How do you get a small protein to hold on to a surface that is already comfortable in water? The site in question is rich in lysine, arginine and glutamine, with a few nonpolar side chains among them. Its polar groups are mobile and well hydrated, and a binder has to compensate them for the water it displaces. This surface belongs to the 2Fe-2S ferredoxin-type domain of Na(+)-translocating NADH-quinone reductase subunit F from Chlamydia felis.

Here is the target: CKLKINNDDSLTKTVDSGHSLLSSLLDSGIPIPSPCGGKATCKQCKVKIVKGADQPLETDRATFSKRQLEQGWRLSCQTKVQHDMNLEIEERY

And here is our starting design, a minibinder of 66 residues: SPMVEIVINKMEMADEPLDGIDVLEDAANDPAASPANARIYRRTAELLKQGPEKLEFAKRIIAALR

Modelled complex:
Amino acid sequence: CKLKINNDDSLTKTVDSGHSLLSSLLDSGIPIPSPCGGKATCKQCKVKIVKGADQPLETDRATFSKRQLEQGWRLSCQTKVQHDMNLEIEERY
Amino acid sequence: SPMVEIVINKMEMADEPLDGIDVLEDAANDPAASPANARIYRRTAELLKQGPEKLEFAKRIIAALR
């Protein structure tokens, strides 16, 4: 699966399907905060999936407004990579 | 209450007034909301419509329901 990041083809990462989006991003060298260790309790693993977002999980619906869900906000620790996605990831500066 | 905690958490995740307005109007229309809380949700949504500078104040109003 290909993860296109910040609409930049040079940042596209090729990852295996079936793993969490969080672990796939970390393994690709993209730092995403996860102080709870991926338990969906700290909500800091949020990413914006601008293309290829699956239906929100219950954890996403408990975290984000309907507007944010429509924009593609998801918890990456709860998201499984099953197809290509385009992501927006904020710089931490 | 579980609903109030969800509303608080969603308000904390709001980045702009429209995110917060969406949360509060949805909560105000939810039949699980107490009448007192529904009034607070509606008034706080109206506050957020006044401008982006109200977002942090709205978050504090809702956090106080805890």

Every structure here is predicted, and every verdict on binding is computed from those models rather than measured.

Let me walk you along the starting interface. From the binder's first helix, K10 hydrogen bonds to the backbone of target R61 and lies against A62 and F64. Binder M13 rests on target K43, K46 and T63, with a backbone hydrogen bond to Q68. Next, E16 in the binder's loop and D19 in its second helix both form salt bridges with target R67, while binder L18 leans on the same arginine. Farther along, binder D22 hydrogen bonds to the backbone of target K66 and R67, binder V23 sits against target S65, and binder D26 pairs with target K66.

We compare each mutant with the best design so far, which I'll call the template. Substitutions are always in the binder.

We begin with M13L and E16K together, a pair that is predicted to diminish binding sharply. In the template, M13 spreads across target K43, K46 and T63, and E16 pairs with target R67. The mutant cannot be placed on the target with confidence, so we have no new contacts to inspect. Branched leucine may fit poorly where flexible methionine lies, and lysine brings a positive charge toward an arginine. Either could be responsible, and this mutant can't separate them.

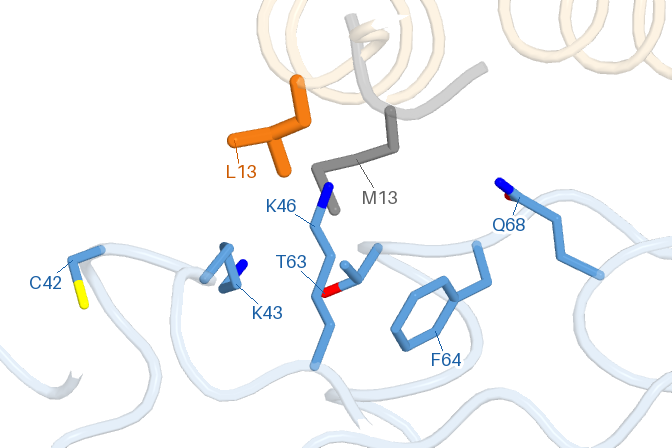
M13L near target K43, K46, T63 and Q68, with the old side chain in gray, the new one in orange and target residues in blue. In every panel, a dashed line is a polar contact in that particular model; the text counts only contacts that most of the models share.

Now take D19W, in the second helix. Predicted binding is greatly diminished. The aspartate makes a salt bridge with target R67, and it both touches and hydrogen bonds to target Q68. With tryptophan there, no reliable complex emerges. A large, neutral ring cannot replace that charge pairing, and its bulk may be a further burden.

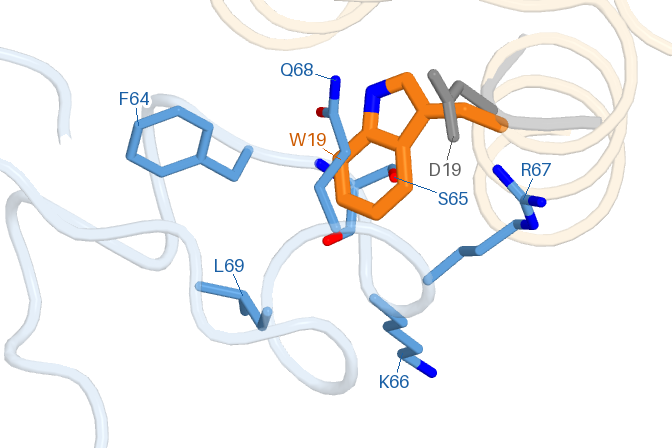
D19W, superimposed on the template's pose, beside target S65, K66, R67 and Q68.

In the loop between those helices, D15G is predicted to diminish binding. At this stage D15 only grazes target K46, Q68 and W73, yet the glycine mutant has no well-defined position on the target. Such light contacts hardly explain the result. Perhaps glycine, with its unusual backbone freedom, loosens the loop that presents binder E16.

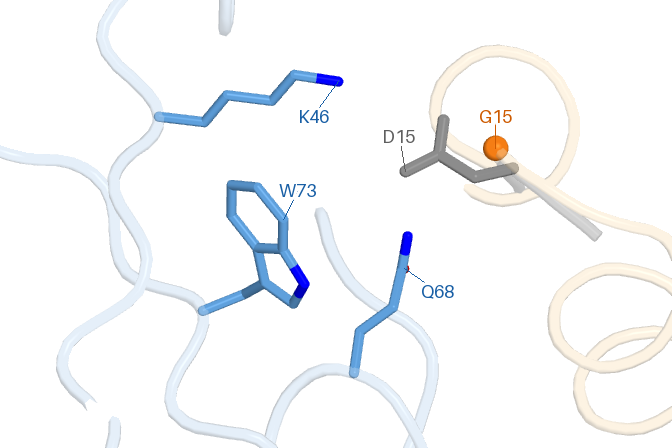
The D15G substitution with target K46, Q68 and W73.

Moving to the first helix, we try N9T, which is predicted to boost binding. The asparagine only brushes target T63, whereas threonine settles against both T63 and K43. Nearby, binder I6 gains a contact with target A62. Threonine carries a methyl group close to the backbone, and that plausibly suits the carbon-rich parts of the target's threonine and lysine better than an amide does. N9T goes into the template.

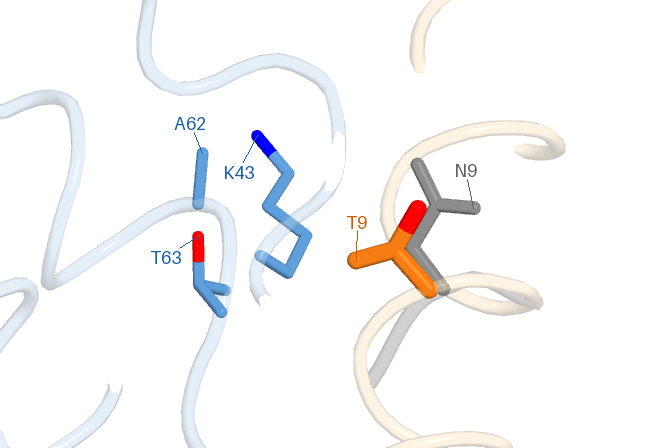
N9T alongside target K43, A62 and T63.

On that template we combine I6N with E16K, and modelled binding is severely diminished. Binder I6 had been lying on target A62, and E16 pairing with target R67; now the binder's placement is uncertain altogether. Asparagine is a polar partner for an alanine methyl group, and lysine reverses the charge facing the arginine. Both mutants containing E16K so far fare badly, which makes it a suspect, but neither tests it alone.

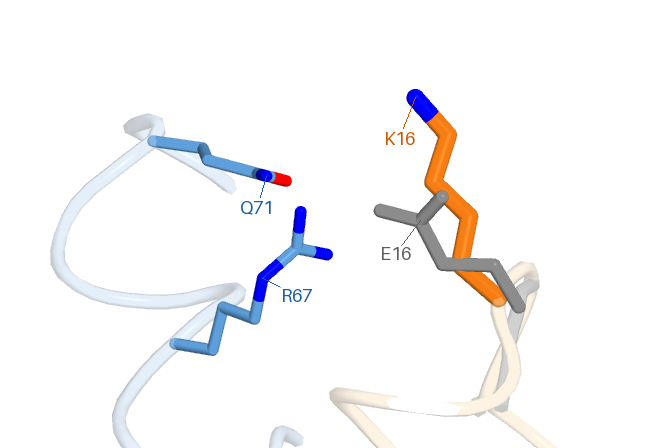
E16K, overlaid on the template's pose, with target R67 and Q71.

Our next mutant pairs K10R with V23I. It is predicted to diminish binding by a wide margin. The template uses K10 to reach the backbone of target R61 across A62 and F64, and V23 to touch target S65. The mutant yields no trustworthy arrangement to compare with that. Both substitutions look conservative, but each adds bulk, so crowding at either position is a possible cause.

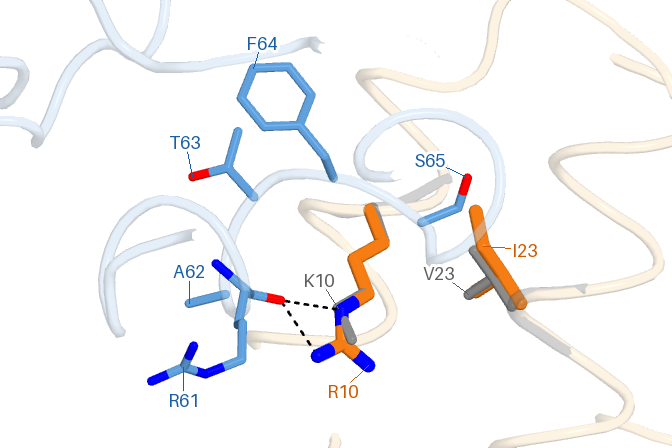
K10R and V23I with the target stretch from R61 to S65.

What about changing position 23 alone, with V23E? The prediction is for strongly diminished binding. Valine's contact with target S65 gives way to a complex too uncertain to interpret. You might expect a positively charged site to welcome another acid, but charge has to arrive in the right place. Here glutamate may be too long, or may be repelled by the binder's own D19, D22 and D26.

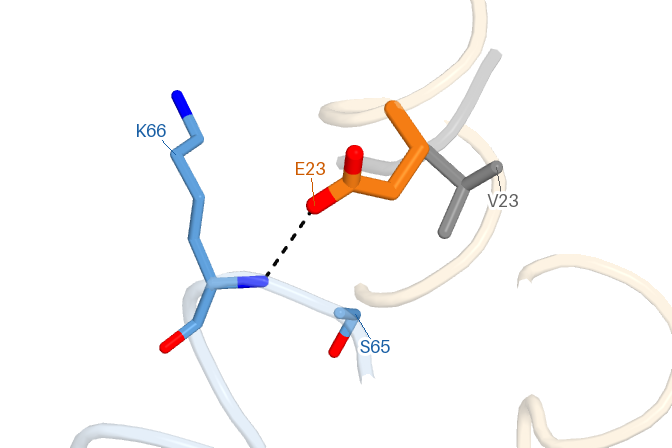
V23E next to target S65 and K66.

Back in the first helix, I6L is predicted to diminish binding. Leucine lies against target A62 just as isoleucine does, so the contacts alone don't account for the difference. The two side chains are isomers, and isoleucine's branch near the backbone may simply give a closer fit against that small alanine. We keep I6.

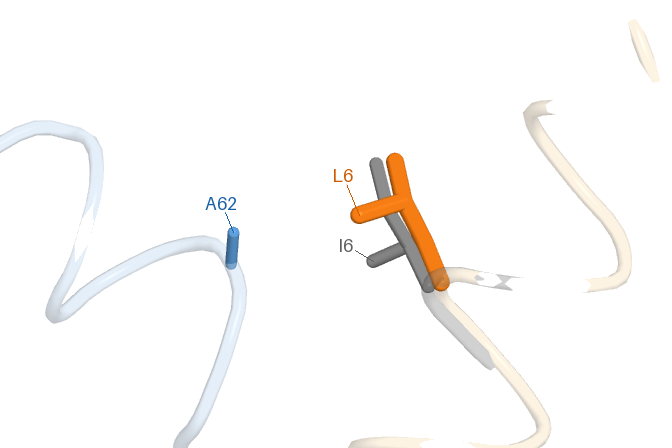
I6L and target A62.

Then comes D19N, an acid exchanged for its amide, and computed binding is drastically diminished. Where aspartate engages target R67 and Q68, asparagine leaves us without a dependable binding mode. Compare this with the tryptophan mutant. Asparagine is nearly the size of aspartate and can still hydrogen bond, so bulk cannot explain both results. What both substitutions remove is the carboxylate, which suggests that the negative charge beside target R67 is what matters.

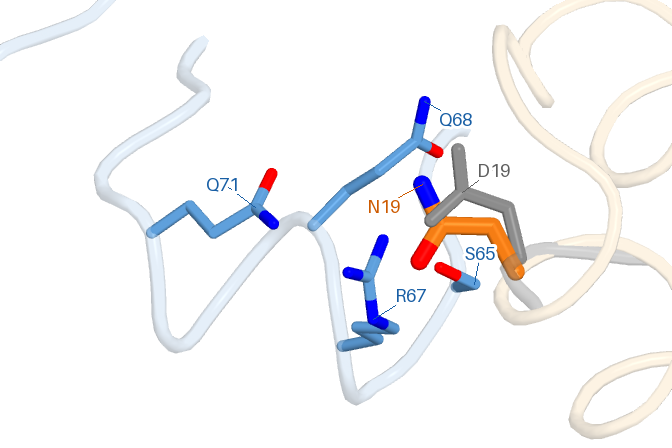
D19N, placed on the template's pose, among target S65, R67, Q68 and Q71.

With G51E, in a loop later in the chain, the prediction is a boost in binding. Neither glycine nor glutamate makes a lasting contact with the target, so there is no direct interaction to credit. Glutamate might restrain the loop, or make the binder's overall charge more attractive to this basic site, but those are conjectures. The template now carries N9T and G51E.

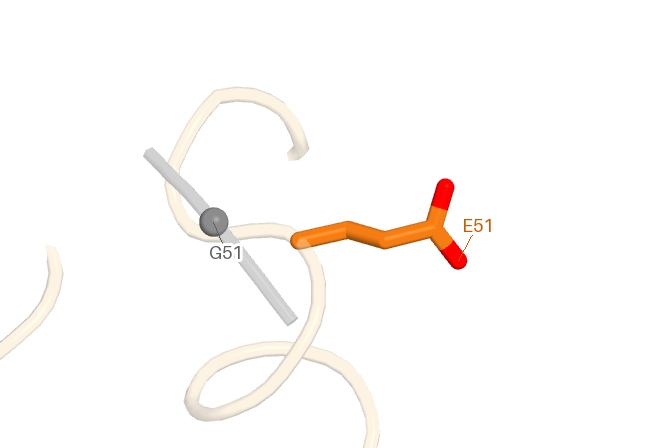
G51E, with no target residue near enough to be drawn.

Next, E16Q is predicted to diminish binding. Glutamate lies against target R67 and forms a salt bridge with it, while glutamine makes only glancing contact. Binder D22 also loses its contact with target S65. Because glutamine keeps the shape and drops the charge, the likely lesson resembles the one at position 19, although the penalty here is smaller. E16 stays.

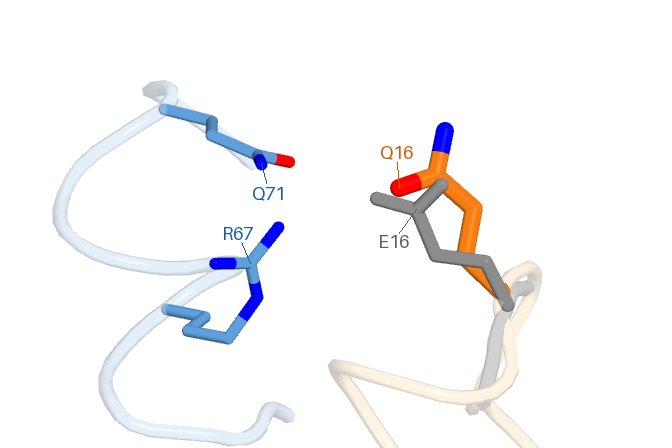
E16Q in the company of target R67 and Q71.

In the binder's third helix, R43D leaves predicted binding about where it was. Neither side chain engages the target consistently. Notice that this charge reversal makes the binder more negative without a clear benefit, which argues against overall charge as a simple explanation for G51E. We don't carry it forward.

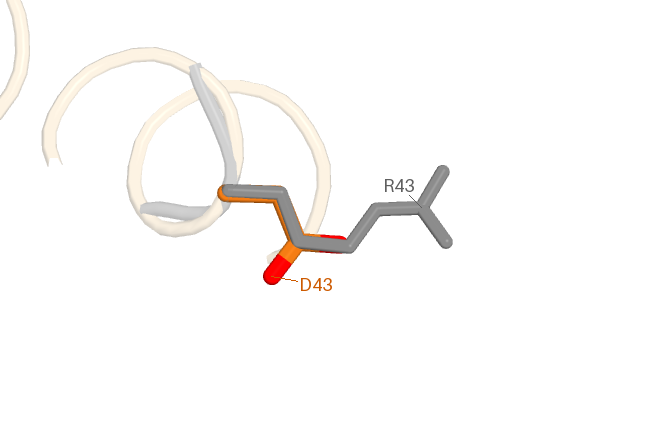
R43D, with no target residue within drawing range.

We return to position 15 with D15N, and modelled binding is essentially unchanged. In the current template, D15 forms a salt bridge with target K46. Asparagine merely skims target K46, Q68 and W73, and binder D19 loses its hydrogen bond to Q68. Apparently those interactions can be spared here. That fits the idea that glycine's earlier cost came from flexibility more than from lost charge, although the template has changed since then. We retain the aspartate.

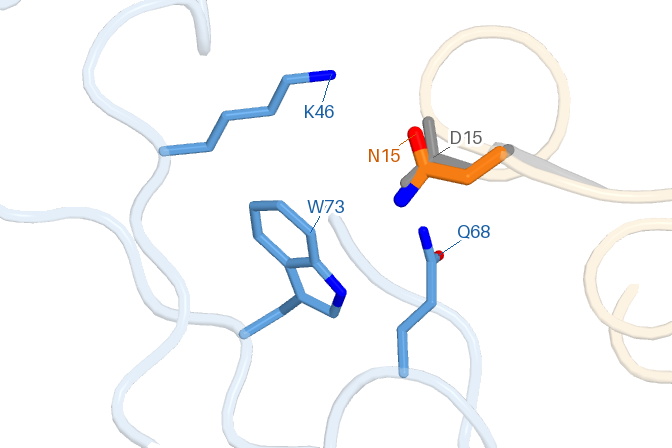
D15N near target K46, Q68 and W73.

The substitution K10S is predicted to diminish binding heavily. In this template the lysine runs along target A62, T63 and F64 and hydrogen bonds to the backbone of R61. With serine, the binder finds no convincing seat. Lysine offers both a long carbon chain and a hydrogen bond donor at its tip, and serine is probably too short to do either job.

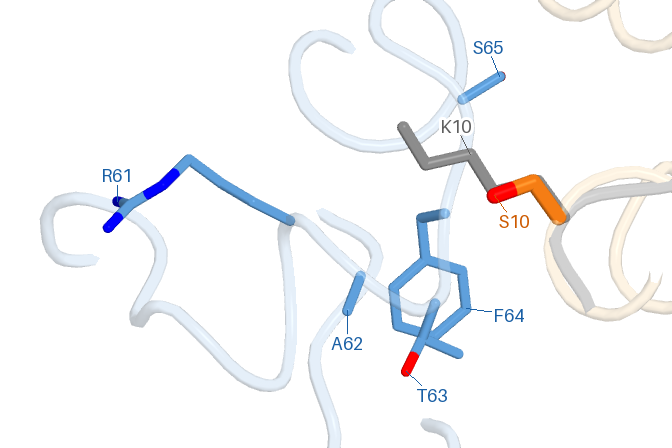
K10S, mapped onto the template's pose, with target R61, A62, T63 and F64.

Now consider V23A with A32K. Together they are predicted to boost binding. Valine had rested on target S65, and alanine scarcely reaches it. Position 32, in a loop, has no persistent target contact before or after. Meanwhile binder T9 regains a contact with target T63 that had lapsed in the template's model. A smaller residue at 23 might let the binder settle more comfortably, which would fit the poor showing of the mutants with isoleucine or glutamate there. Still, neither substitution is tested alone, so the credit belongs to the pair, and both join the template.

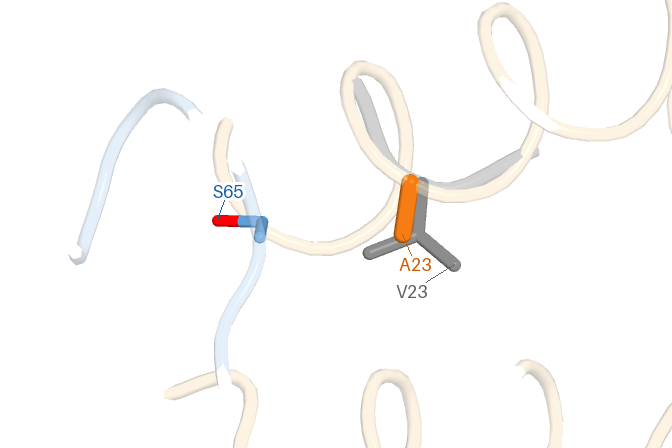
V23A beside target S65.

Against this updated background, D15N comes up again and makes no appreciable difference to predicted binding. The salt bridge to target K46 is again replaced by faint contacts with K46, Q68 and W73. This time binder M13 also loses its contact with target K46. Seeing the same outcome on two templates strengthens the inference that this salt bridge is optional. The template keeps D15.

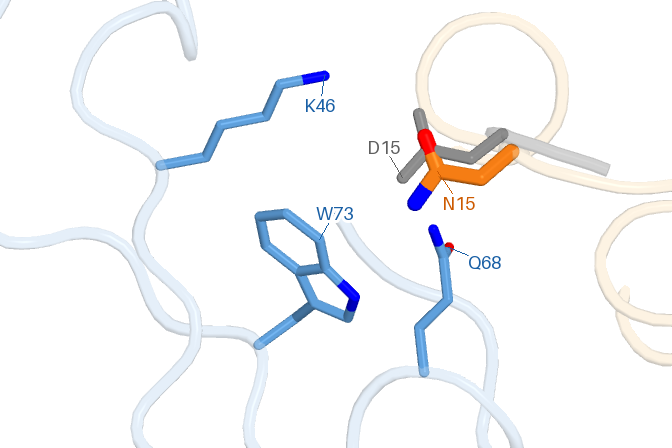
D15N on the updated template, with target K46, Q68 and W73.

In the first helix, E12Y is predicted to diminish binding dramatically. E12 has no stable contact with the target, yet the tyrosine mutant cannot be positioned reliably, so the contacts offer no explanation. The residue is next door to binder M13, where an aromatic ring might intrude on the interface. Alternatively, glutamate might support the helix or attract the target's lysines from a distance.

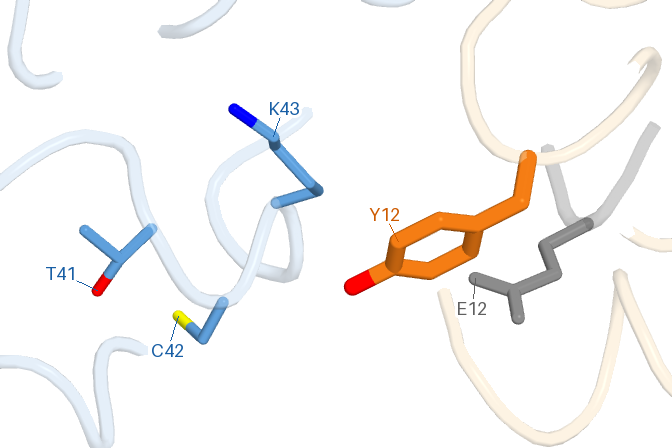
E12Y, superimposed on the template's pose, near target T41, C42 and K43.

Put E12Y and D15N together, and expected binding is greatly diminished. In the template, E12 has no regular partner on the target and D15 pairs with target K46; the mutant gives no credible complex. Here we do have both single mutants on the same template. D15N alone is neutral and E12Y alone is very costly, so the tyrosine is the probable cause.

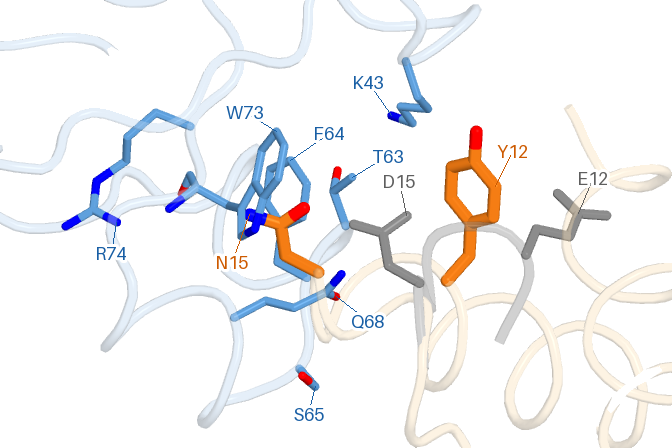
D15N and E12Y, overlaid on the template's pose, with target residues including K43, T63, Q68 and W73.

Turning to the third helix, we try P35A, and predicted binding holds roughly level. Neither proline nor alanine keeps up any contact with the target. Proline constrains the backbone much more than alanine, but that constraint seems to matter little to this interface. The template stays as it is.

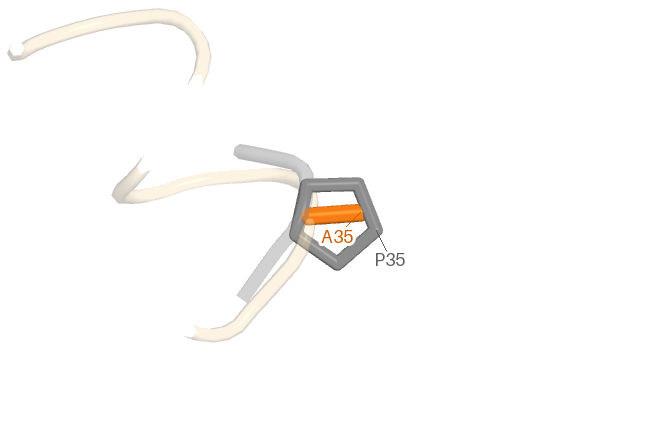
P35A, with no target residue close enough to appear.

That leaves our best design, which carries N9T, V23A, A32K and G51E. Together these are predicted to boost binding greatly over the starting design, and the interface is modelled with confidence.

Its sequence is: SPMVEIVITKMEMADEPLDGIDALEDAANDPKASPANARIYRRTAELLKQEPEKLEFAKRIIAALR

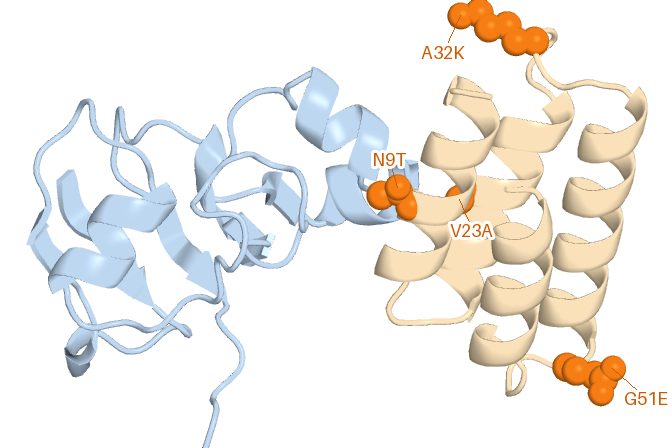
The whole final complex, with the target in pale blue, the binder in pale orange and the side chains that differ from the start as orange spheres.

So what does this target want? The predictions favor well-placed acids around target R67: aspartate at binder position 19 above all, and glutamate at 16, with neither adequately replaced by its amide. Binder L18 adds contact with that arginine, D22 hydrogen bonds to the backbone of target K66 and R67, and D26 pairs with target K66, though no mutant tests those three positions. At binder position 15, aspartate and asparagine serve about equally.

Along the binder's first helix, the predictions favor side chains that fit the carbon-rich parts of this polar surface. That means isoleucine at 6 against target A62, threonine at 9 against target K43 and T63, and a long lysine at 10 reaching the backbone of target R61. Methionine at 13 covers target K43, K46, T63 and F64, although it was only ever replaced as part of a pair. The models also prefer a small alanine at 23 together with lysine at 32, and glutamate at 51 for reasons the contacts don't reveal.

As for what to avoid in the binder, the predictions disfavor neutralizing the acids at 16 and 19, shortening K10 to serine, and placing leucine at 6, tyrosine at 12, glycine at 15 or glutamate at 23. On this positively charged site, where a negative charge sits appears to count for much more than how many the binder carries.